Engineer: The target is the transcriptional regulator SlyA from Planctomycetaceae, possibly just one domain of it.

Target sequence: MSEEKSEHGICYWLAVTSHALRKVFDAELSGEGITLRQFEVLAWLTNEGEMSQNALAEMMNLEPGTLAGILCRMERDGWLERRCCSDDRRRKLLQPTEFARTEWDRLSSICDRVRGIATAGISEEELEVFRDVCDRVRNNLQEAGNEESSPIEIATPRKAVVA

Starting minibinder: PFPFFPFTREEIKEAQRIQDEFDEVLDNNGNDPDAIKKLISEHSPARLLKLFAKELYFLFLKPDR

Predicted starting complex, target first:
């Protein structure tokens, strides 16, 4: 009980909050027979259209081998299908099945419910401040990438000064 | 407006490893702040921010896209 939460940096709070949120998403989606990663696959294909496995891996920032396992299970469970590109027989494009497309609105509503759970008791004003802070952090990181200087040390935990 | 910082192929491999490390520690030691702080100190703050802010922003503050 002697640890000070105010001494934790932004990376700590982001990591803990992200992990907690992902666990709730997975729990709520599991009753629907789909994981959060599988839902993300459907979201990309629904919003961006059909694409190759390599393109999807880039969109999701996943190694191709990791994504391949996810897709294999989704295909077996009837969420997505592959079809050959007419211009290149070796190139396969991923798309949601008719079943997945009919289920999309319901699955999207689960994300709305999870957001409601996560933000319960948090005012709209507080959420607006949080969004503004996130936007400002993102902008600072983008400007650091455009500068010639070294990476920014934005939110490192404080270190004990010891020998 | 929610641009992601694109990751290089090398950054993708490292990001997945880092995420796995955090998930393991949090699943096994979620009530031990010192374990999380130690893990954070082993990685670049900028890389951790890119990894976790993207995911949190995407799932928490944005529409389902």

Analyst: All structures and binding changes here come from computer prediction, not laboratory measurement.

Engineer: The first step swaps two binder residues, p.Phe52Glu and p.Phe58Trp. What happens?

Analyst: The pair is predicted to weaken binding sharply, and no reliable pose emerges. In the starting design, our baseline, Phe52 of helix 3 rests on target Leu14 and Ala15, while Phe58 has no consistent partner. A charge on that nonpolar patch is plausibly costly, though the swaps aren't separated.

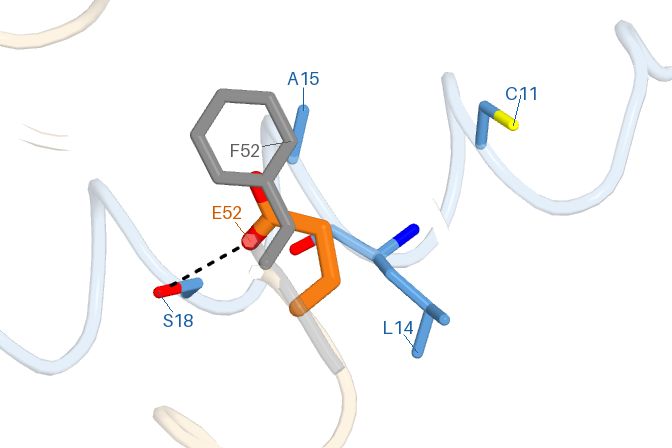
The p.Phe52Glu site with target Cys11, Leu14, Ala15 and Ser18; close-ups show the old side chain gray, the new one orange and target residues blue. Here and below, any dashes link polar atoms that lie close in one sampled model; the text goes by what most predictions agree on, which may be fewer bonds.

Engineer: What about p.Ile36Glu, p.Leu49Ala and p.Glu55Pro?

Analyst: Predicted binding weakens greatly, again without a trustworthy pose. Ile36 in helix 2 normally covers target Tyr12. In helix 3, Leu49 meets target Ile10, Cys11 and Leu141, and Glu55 pairs with target Arg22. Lost hydrophobic packing or a helix-breaking proline could each be responsible.

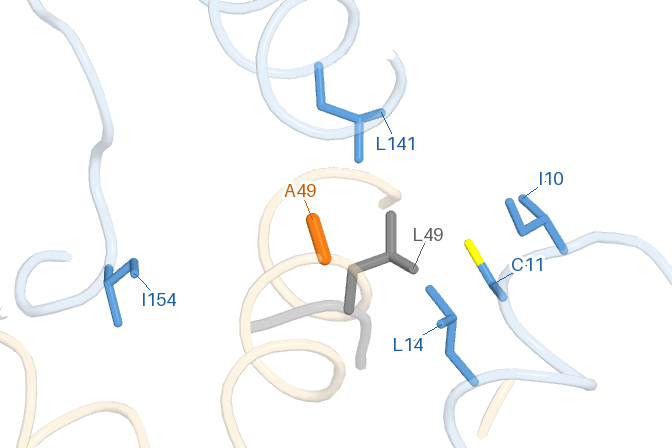
The p.Leu49Ala site with target Ile10, Cys11, Leu14 and Leu141.

Engineer: And p.Phe2Pro alone?

Analyst: It is predicted to leave binding about the same, so the baseline stands. Neither side chain at this N-terminal loop position holds a steady contact with the target.

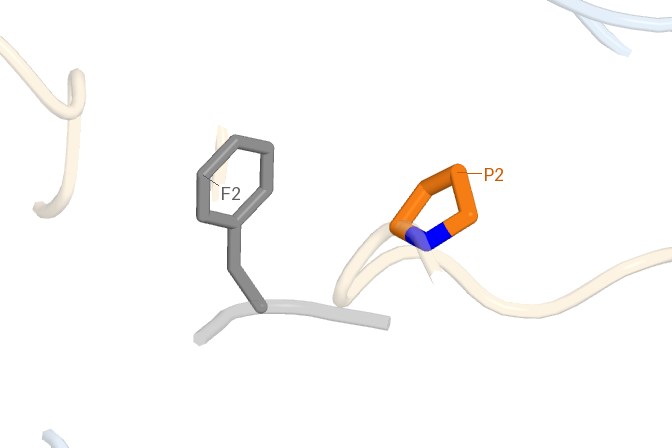
The p.Phe2Pro site, with the old binder laid onto the new pose and no target residue close enough to draw.

Engineer: How do p.Leu49Arg, p.Glu55Gln and p.Arg65Ala fare?

Analyst: They are predicted to weaken binding severely, leaving the placement uncertain. Arg65, at the C-terminus, has no stable contact to lose, and glutamine cannot keep Glu55's salt bridge. My main suspect is arginine bringing a charge into Leu49's greasy site.

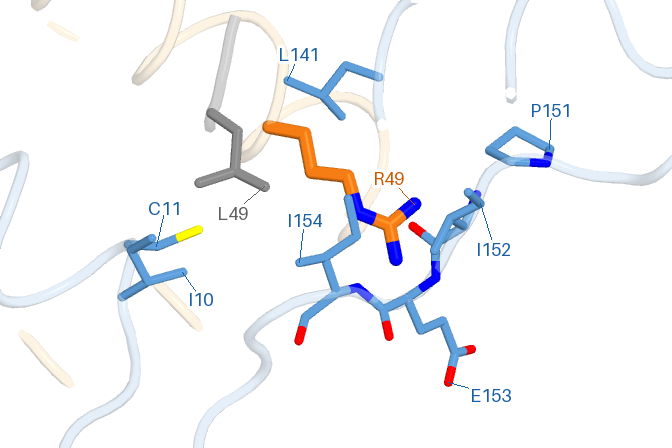
The p.Leu49Arg variant laid onto the earlier pose, with target Ile10, Cys11 and Leu141.

Engineer: What does p.Asp64Phe do?

Analyst: This swap is predicted to strengthen binding and becomes the baseline. Asp64, in the C-terminal loop, only grazes target Asn47 and Trp104. Phenylalanine settles against target Phe39, Ala43, Trp104, Cys111 and Arg115, apparently filling a largely hydrophobic pocket that a small acid cannot use. Binder Leu59 also gains a backbone hydrogen bond to that arginine.

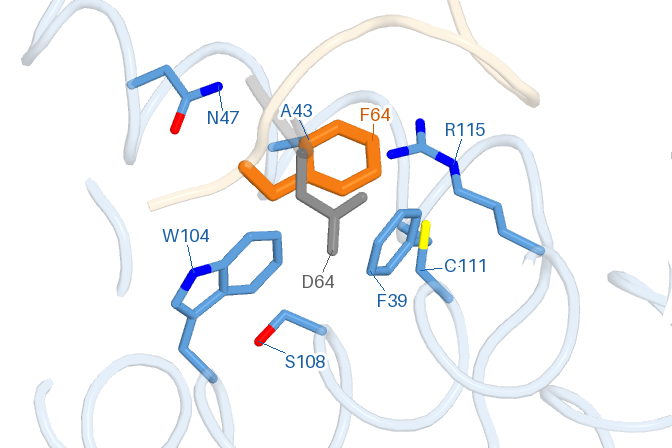
The p.Asp64Phe site with target Phe39, Ala43, Trp104, Cys111 and Arg115.

Engineer: Next come p.Phe2Tyr, p.Phe52Met and p.Phe64Trp.

Analyst: Together they are predicted to weaken binding substantially. Tyr2 reaches target Trp44, and Met52 keeps Phe52's partners. Trp64 stays in the pocket but loses target Ala43, while neighboring binder Pro63 loses its backbone hydrogen bond to target Asn47. Tryptophan may be too bulky, or methionine a poorer cover than a flat ring.

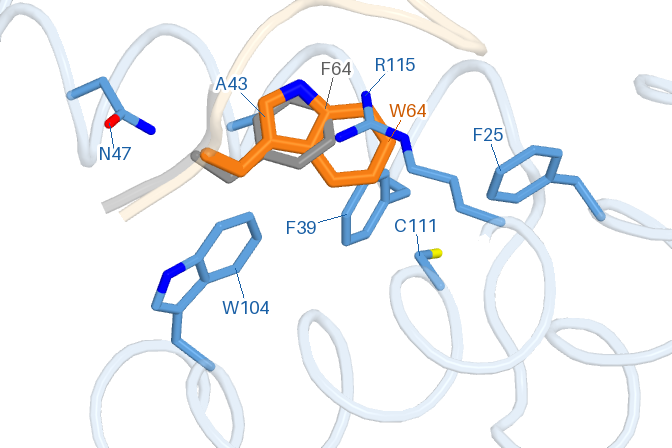
The p.Phe64Trp site with target Phe39, Ala43, Trp104, Cys111 and Arg115.

Engineer: What comes of p.Phe4Tyr, p.Phe5Leu and p.Glu55Tyr?

Analyst: The set is predicted to weaken binding. In the N-terminal loop, Tyr4 finds target Trp44 and Met59, and Leu5 keeps its predecessor's contacts. Tyr55 trades the salt bridge for packing on target Arg22, Leu36 and Glu40, hydrogen-bonding to the last. However, the binder shifts and its Phe58 leaves target Ala43, so the new contacts may come at the expense of overall fit.

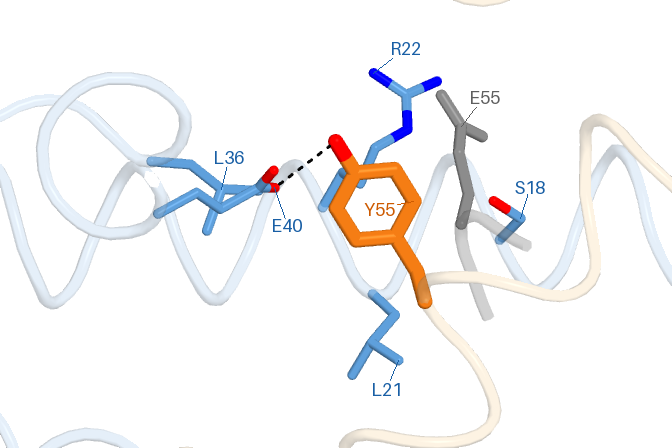
The p.Glu55Tyr site with target Arg22, Leu36 and Glu40.

Engineer: And p.Phe7Thr with p.Glu55Gln?

Analyst: These are predicted to strengthen binding, and both join the baseline. Loop position 7 exchanges packing on target Asn61 for a backbone hydrogen bond to target Glu58. Gln55 gives up the Arg22 salt bridge and hydrogen-bonds to target Ser18. Neither swap earns sole credit, but that bridge looks dispensable, which points further toward Arg49 as the earlier problem.

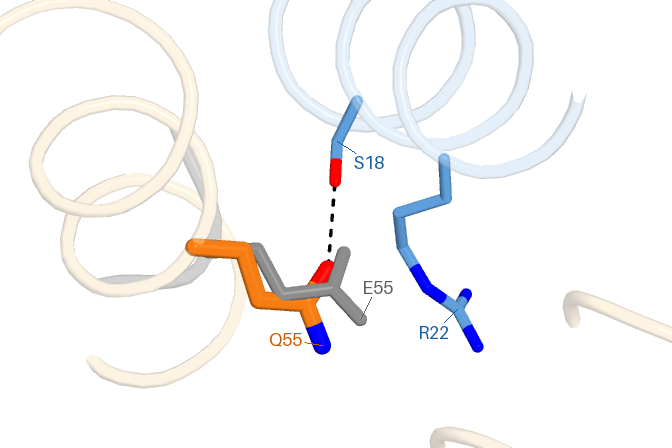
The p.Glu55Gln site with target Ser18 and Arg22.

Engineer: How about p.Asp23Asn, p.Leu48His and p.Arg65Phe?

Analyst: They are predicted to weaken binding heavily, with no dependable pose. Asparagine lacks the charge that pairs Asp23, in helix 1, with target Arg22. Histidine makes Leu48's helix 3 contact with target Cys11 more polar. Arg65 merely brushes target Asn47, so it seems a less likely cause.

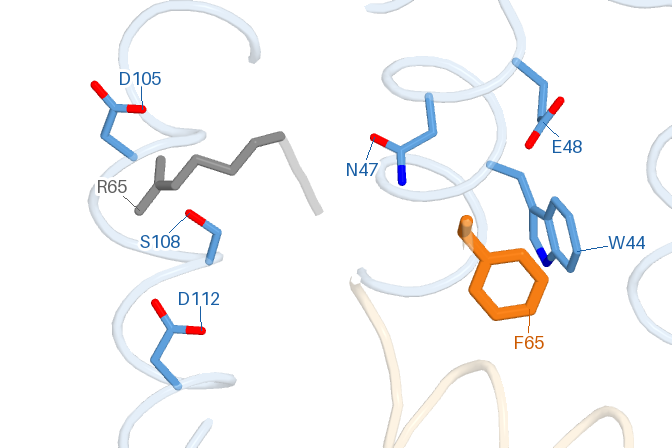
The p.Arg65Phe variant laid onto the earlier pose, with target Trp44, Asn47 and Glu48.

Engineer: What about p.Pro3Leu and p.Ile40Leu?

Analyst: Binding is predicted to weaken. Loop position 3 loses a faint touch on target Arg138. In helix 2, Leu40 keeps target Cys11 and Tyr12, though binder Pro33 slips off that tyrosine. These small differences don't clearly explain the result.

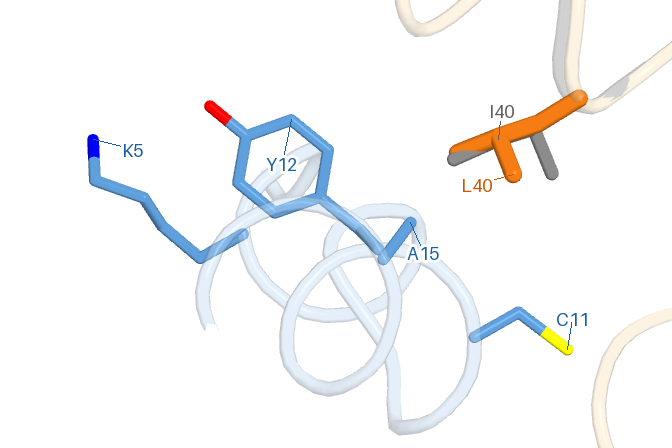
The p.Ile40Leu site with target Cys11, Tyr12 and Ala15.

Engineer: Now take p.Leu49Val, p.Phe58Ser and p.Arg65Pro.

Analyst: This step is predicted to weaken binding. In the current baseline, Phe58 of helix 3 lies against target Phe39, Glu40, Ala43 and Trp44, and serine holds none of them. The shorter Val49 gains target Leu14 but loses Ile10 and Cys11, while Pro65 has no steady partner. Reduced hydrophobic coverage is the likely cost.

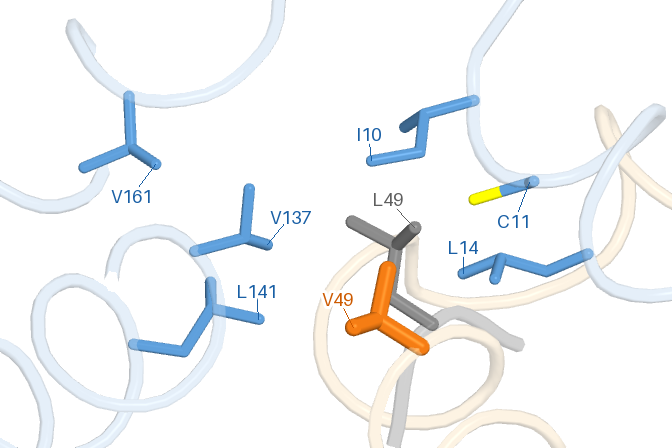
The p.Leu49Val site with target Ile10, Cys11, Leu14 and Leu141.

Engineer: What happens with p.Asp23Asn and p.Phe60Glu?

Analyst: The pair is predicted to weaken binding markedly, and the binder shifts. Asn23 loses the salt bridge and only skims target His19. Phe60, late in helix 3, sits among target Leu21, Thr119, Leu127 and Phe130, whereas glutamate hardly reaches Phe130. That oily pocket probably disfavors a charge.

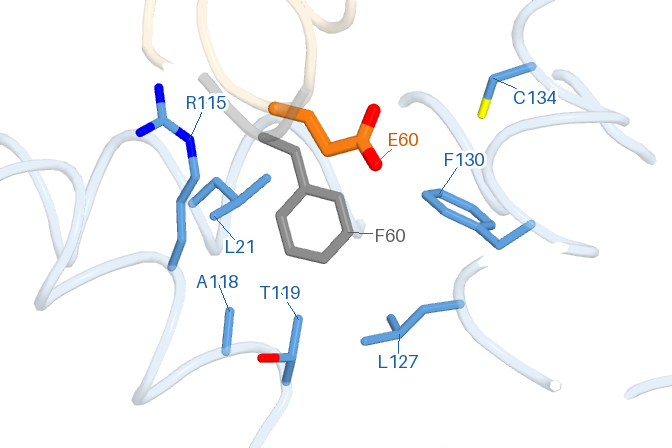
The p.Phe60Glu site with target Leu21, Thr119, Leu127 and Phe130.

Engineer: And p.Asp23Tyr by itself?

Analyst: It is predicted to weaken binding. Tyrosine leans on target His19 and Arg22 but forms no salt bridge. With this swap isolated, and both Asn23 designs faring poorly, the acid appears to matter.

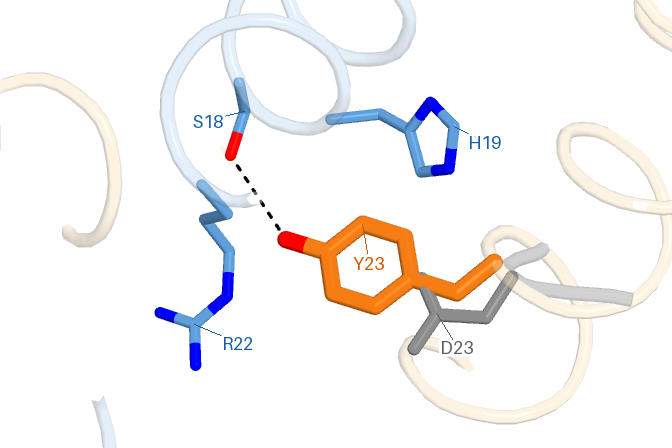
The p.Asp23Tyr site with target Ser18, His19 and Arg22.

Engineer: What of p.Phe60Leu with p.Leu61Phe?

Analyst: The exchange is predicted to strengthen binding and becomes the baseline. Leu60 keeps target Leu21 and Phe130 but releases Thr119 and Leu127. Position 61, previously against target Arg131 and Cys134, now covers Leu127, Phe130 and Arg131. Moving the ring along the helix may fit this surface better while keeping both positions hydrophobic.

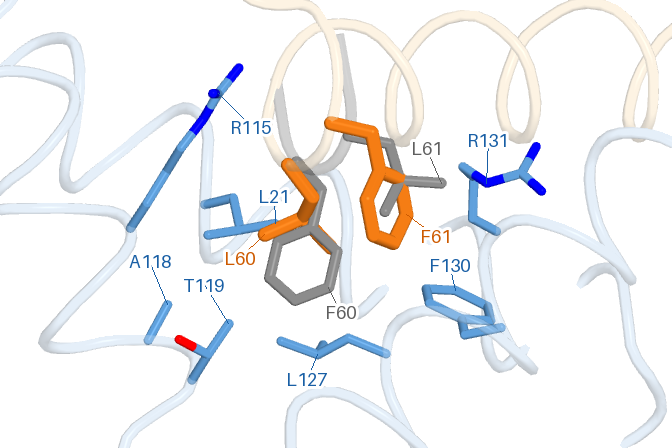
The p.Phe60Leu and p.Leu61Phe sites with target Leu21, Leu127, Phe130 and Arg131.

Engineer: How do p.Asp27Tyr and p.Leu56Thr do?

Analyst: They are predicted to weaken binding. Tyr27, in helix 1, loses aspartate's hydrogen bond to target His19. In helix 3, Thr56 keeps target Leu14 and gains Phe130 but drops Thr17 and Ser18. Threonine may be too small and polar there.

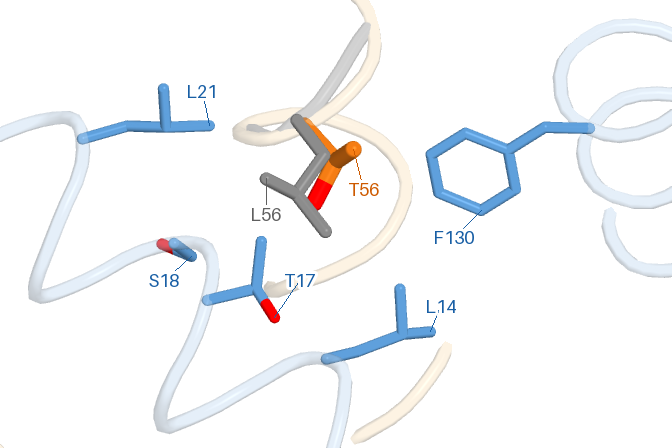
The p.Leu56Thr site with target Leu14, Thr17, Ser18 and Phe130.

Engineer: And p.Arg9Ile?

Analyst: Predicted binding is essentially unchanged, so we keep the baseline. Arg9, in helix 1, scarcely reaches target Pro64, and isoleucine finds no lasting partner, suggesting a peripheral position.

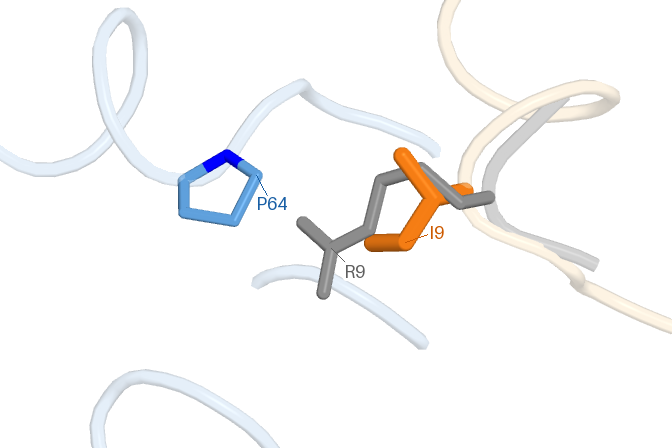
The p.Arg9Ile site with target Pro64.

Engineer: What about p.Leu26Phe, p.Leu49Ile and p.Leu56Ile?

Analyst: The trio is predicted to strengthen binding, and all enter the baseline. Phe26, in helix 1, adds target Val16 to its His19 contact. Ile49 keeps target Ile10 and Cys11 and adds Leu14 and Leu141. Ile56 retains leucine's partners and adds target Leu21 and Phe130. Fuller nonpolar packing probably explains the gain, though no swap is isolated. Binder Asp27 loses its hydrogen bond to His19, so that bond seems optional.

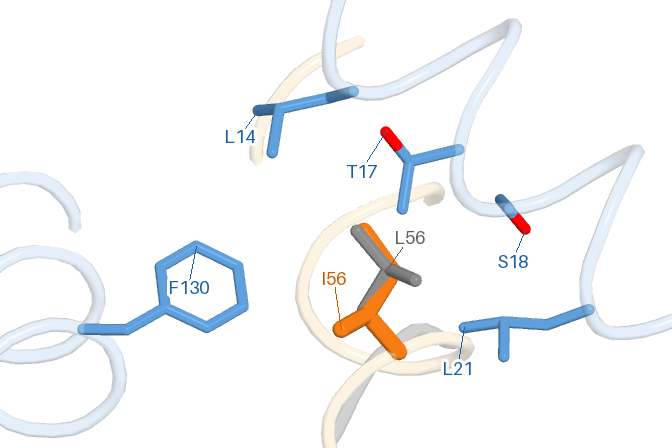
The p.Leu56Ile site with target Leu14, Thr17, Ser18, Leu21 and Phe130.

Engineer: What do p.Lys62Leu and p.Arg65Phe change?

Analyst: Binding is predicted to hold level, and neither is kept. In the C-terminal loop, Leu62 loses a salt bridge to target Glu48 but retains packing on Trp44 and Asn47 and a backbone hydrogen bond to Arg115. Phe65 keeps its backbone bond to target Trp104 and trades the one to Asn47 for packing. The charges here seem to contribute little.

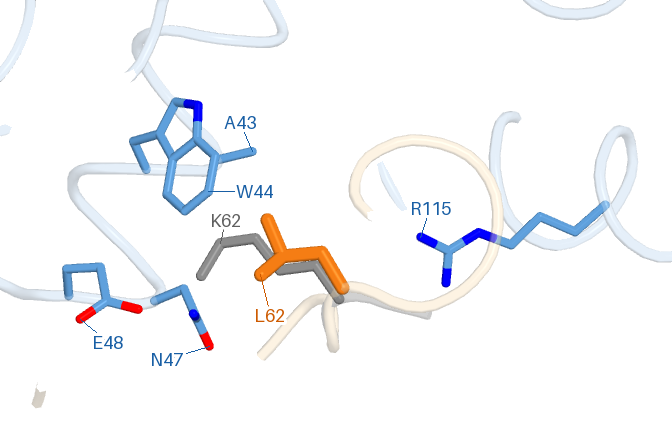
The p.Lys62Leu site with target Trp44, Asn47, Glu48 and Arg115.

Engineer: And p.Thr7Asn?

Analyst: No appreciable change in binding is predicted, so Thr7 stays. By now it only grazes target Glu58 and Asn61. Asparagine hydrogen-bonds to the latter, but perhaps that merely replaces a bond to water.

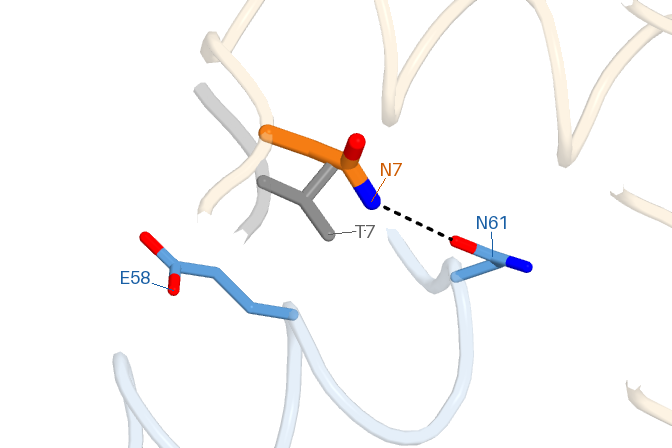
The p.Thr7Asn site with target Glu58 and Asn61.

Engineer: Which design comes out best overall?

Analyst: The one carrying p.Phe7Thr, p.Leu26Phe, p.Leu49Ile, p.Glu55Gln, p.Leu56Ile, p.Phe60Leu, p.Leu61Phe and p.Asp64Phe. It is predicted to bind far more strongly than the start, with a confidently modelled interface.

Its sequence: PFPFFPTTREEIKEAQRIQDEFDEVFDNNGNDPDAIKKLISEHSPARLIKLFAKQIYFLLFKPFR

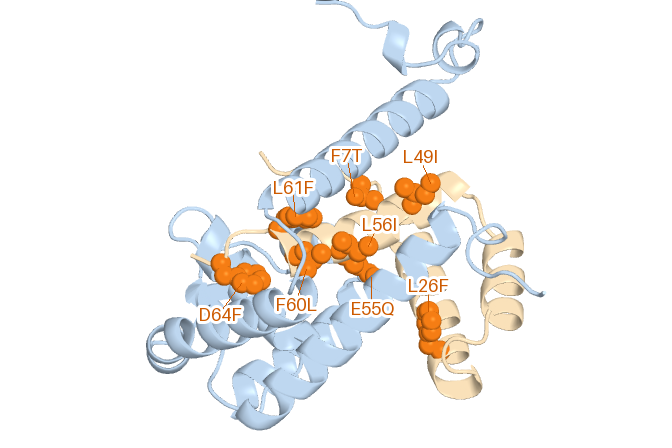
The whole final complex, with the target pale blue, the binder pale orange and side chains that differ from the start as orange spheres.

Engineer: So what does this target want from a binder?

Analyst: The predictions favor a hydrophobic helix 3. Binder Ile49, Phe52 and Ile56 surround target Leu14. Binder Phe58 meets target Phe39 and Trp44, while binder Leu59, Leu60 and Phe61 span target Leu21 and Phe130. Beyond the helix, phenylalanine at 64 fills the pocket by target Phe39 and Cys111, the only gain traced to a single swap.

They also favor an acid at binder position 23 facing target Arg22, and the best design has Gln55 bonding to target Ser18 and Phe26 covering target Val16 and His19. Binder positions 2, 7, 9, 62 and 65 tolerate some change.

Mostly on the evidence of combined swaps, they disfavor charges at 49, 52 and 60, smaller side chains at 49, 56 and 58, proline or tyrosine at 55, and tryptophan at 64.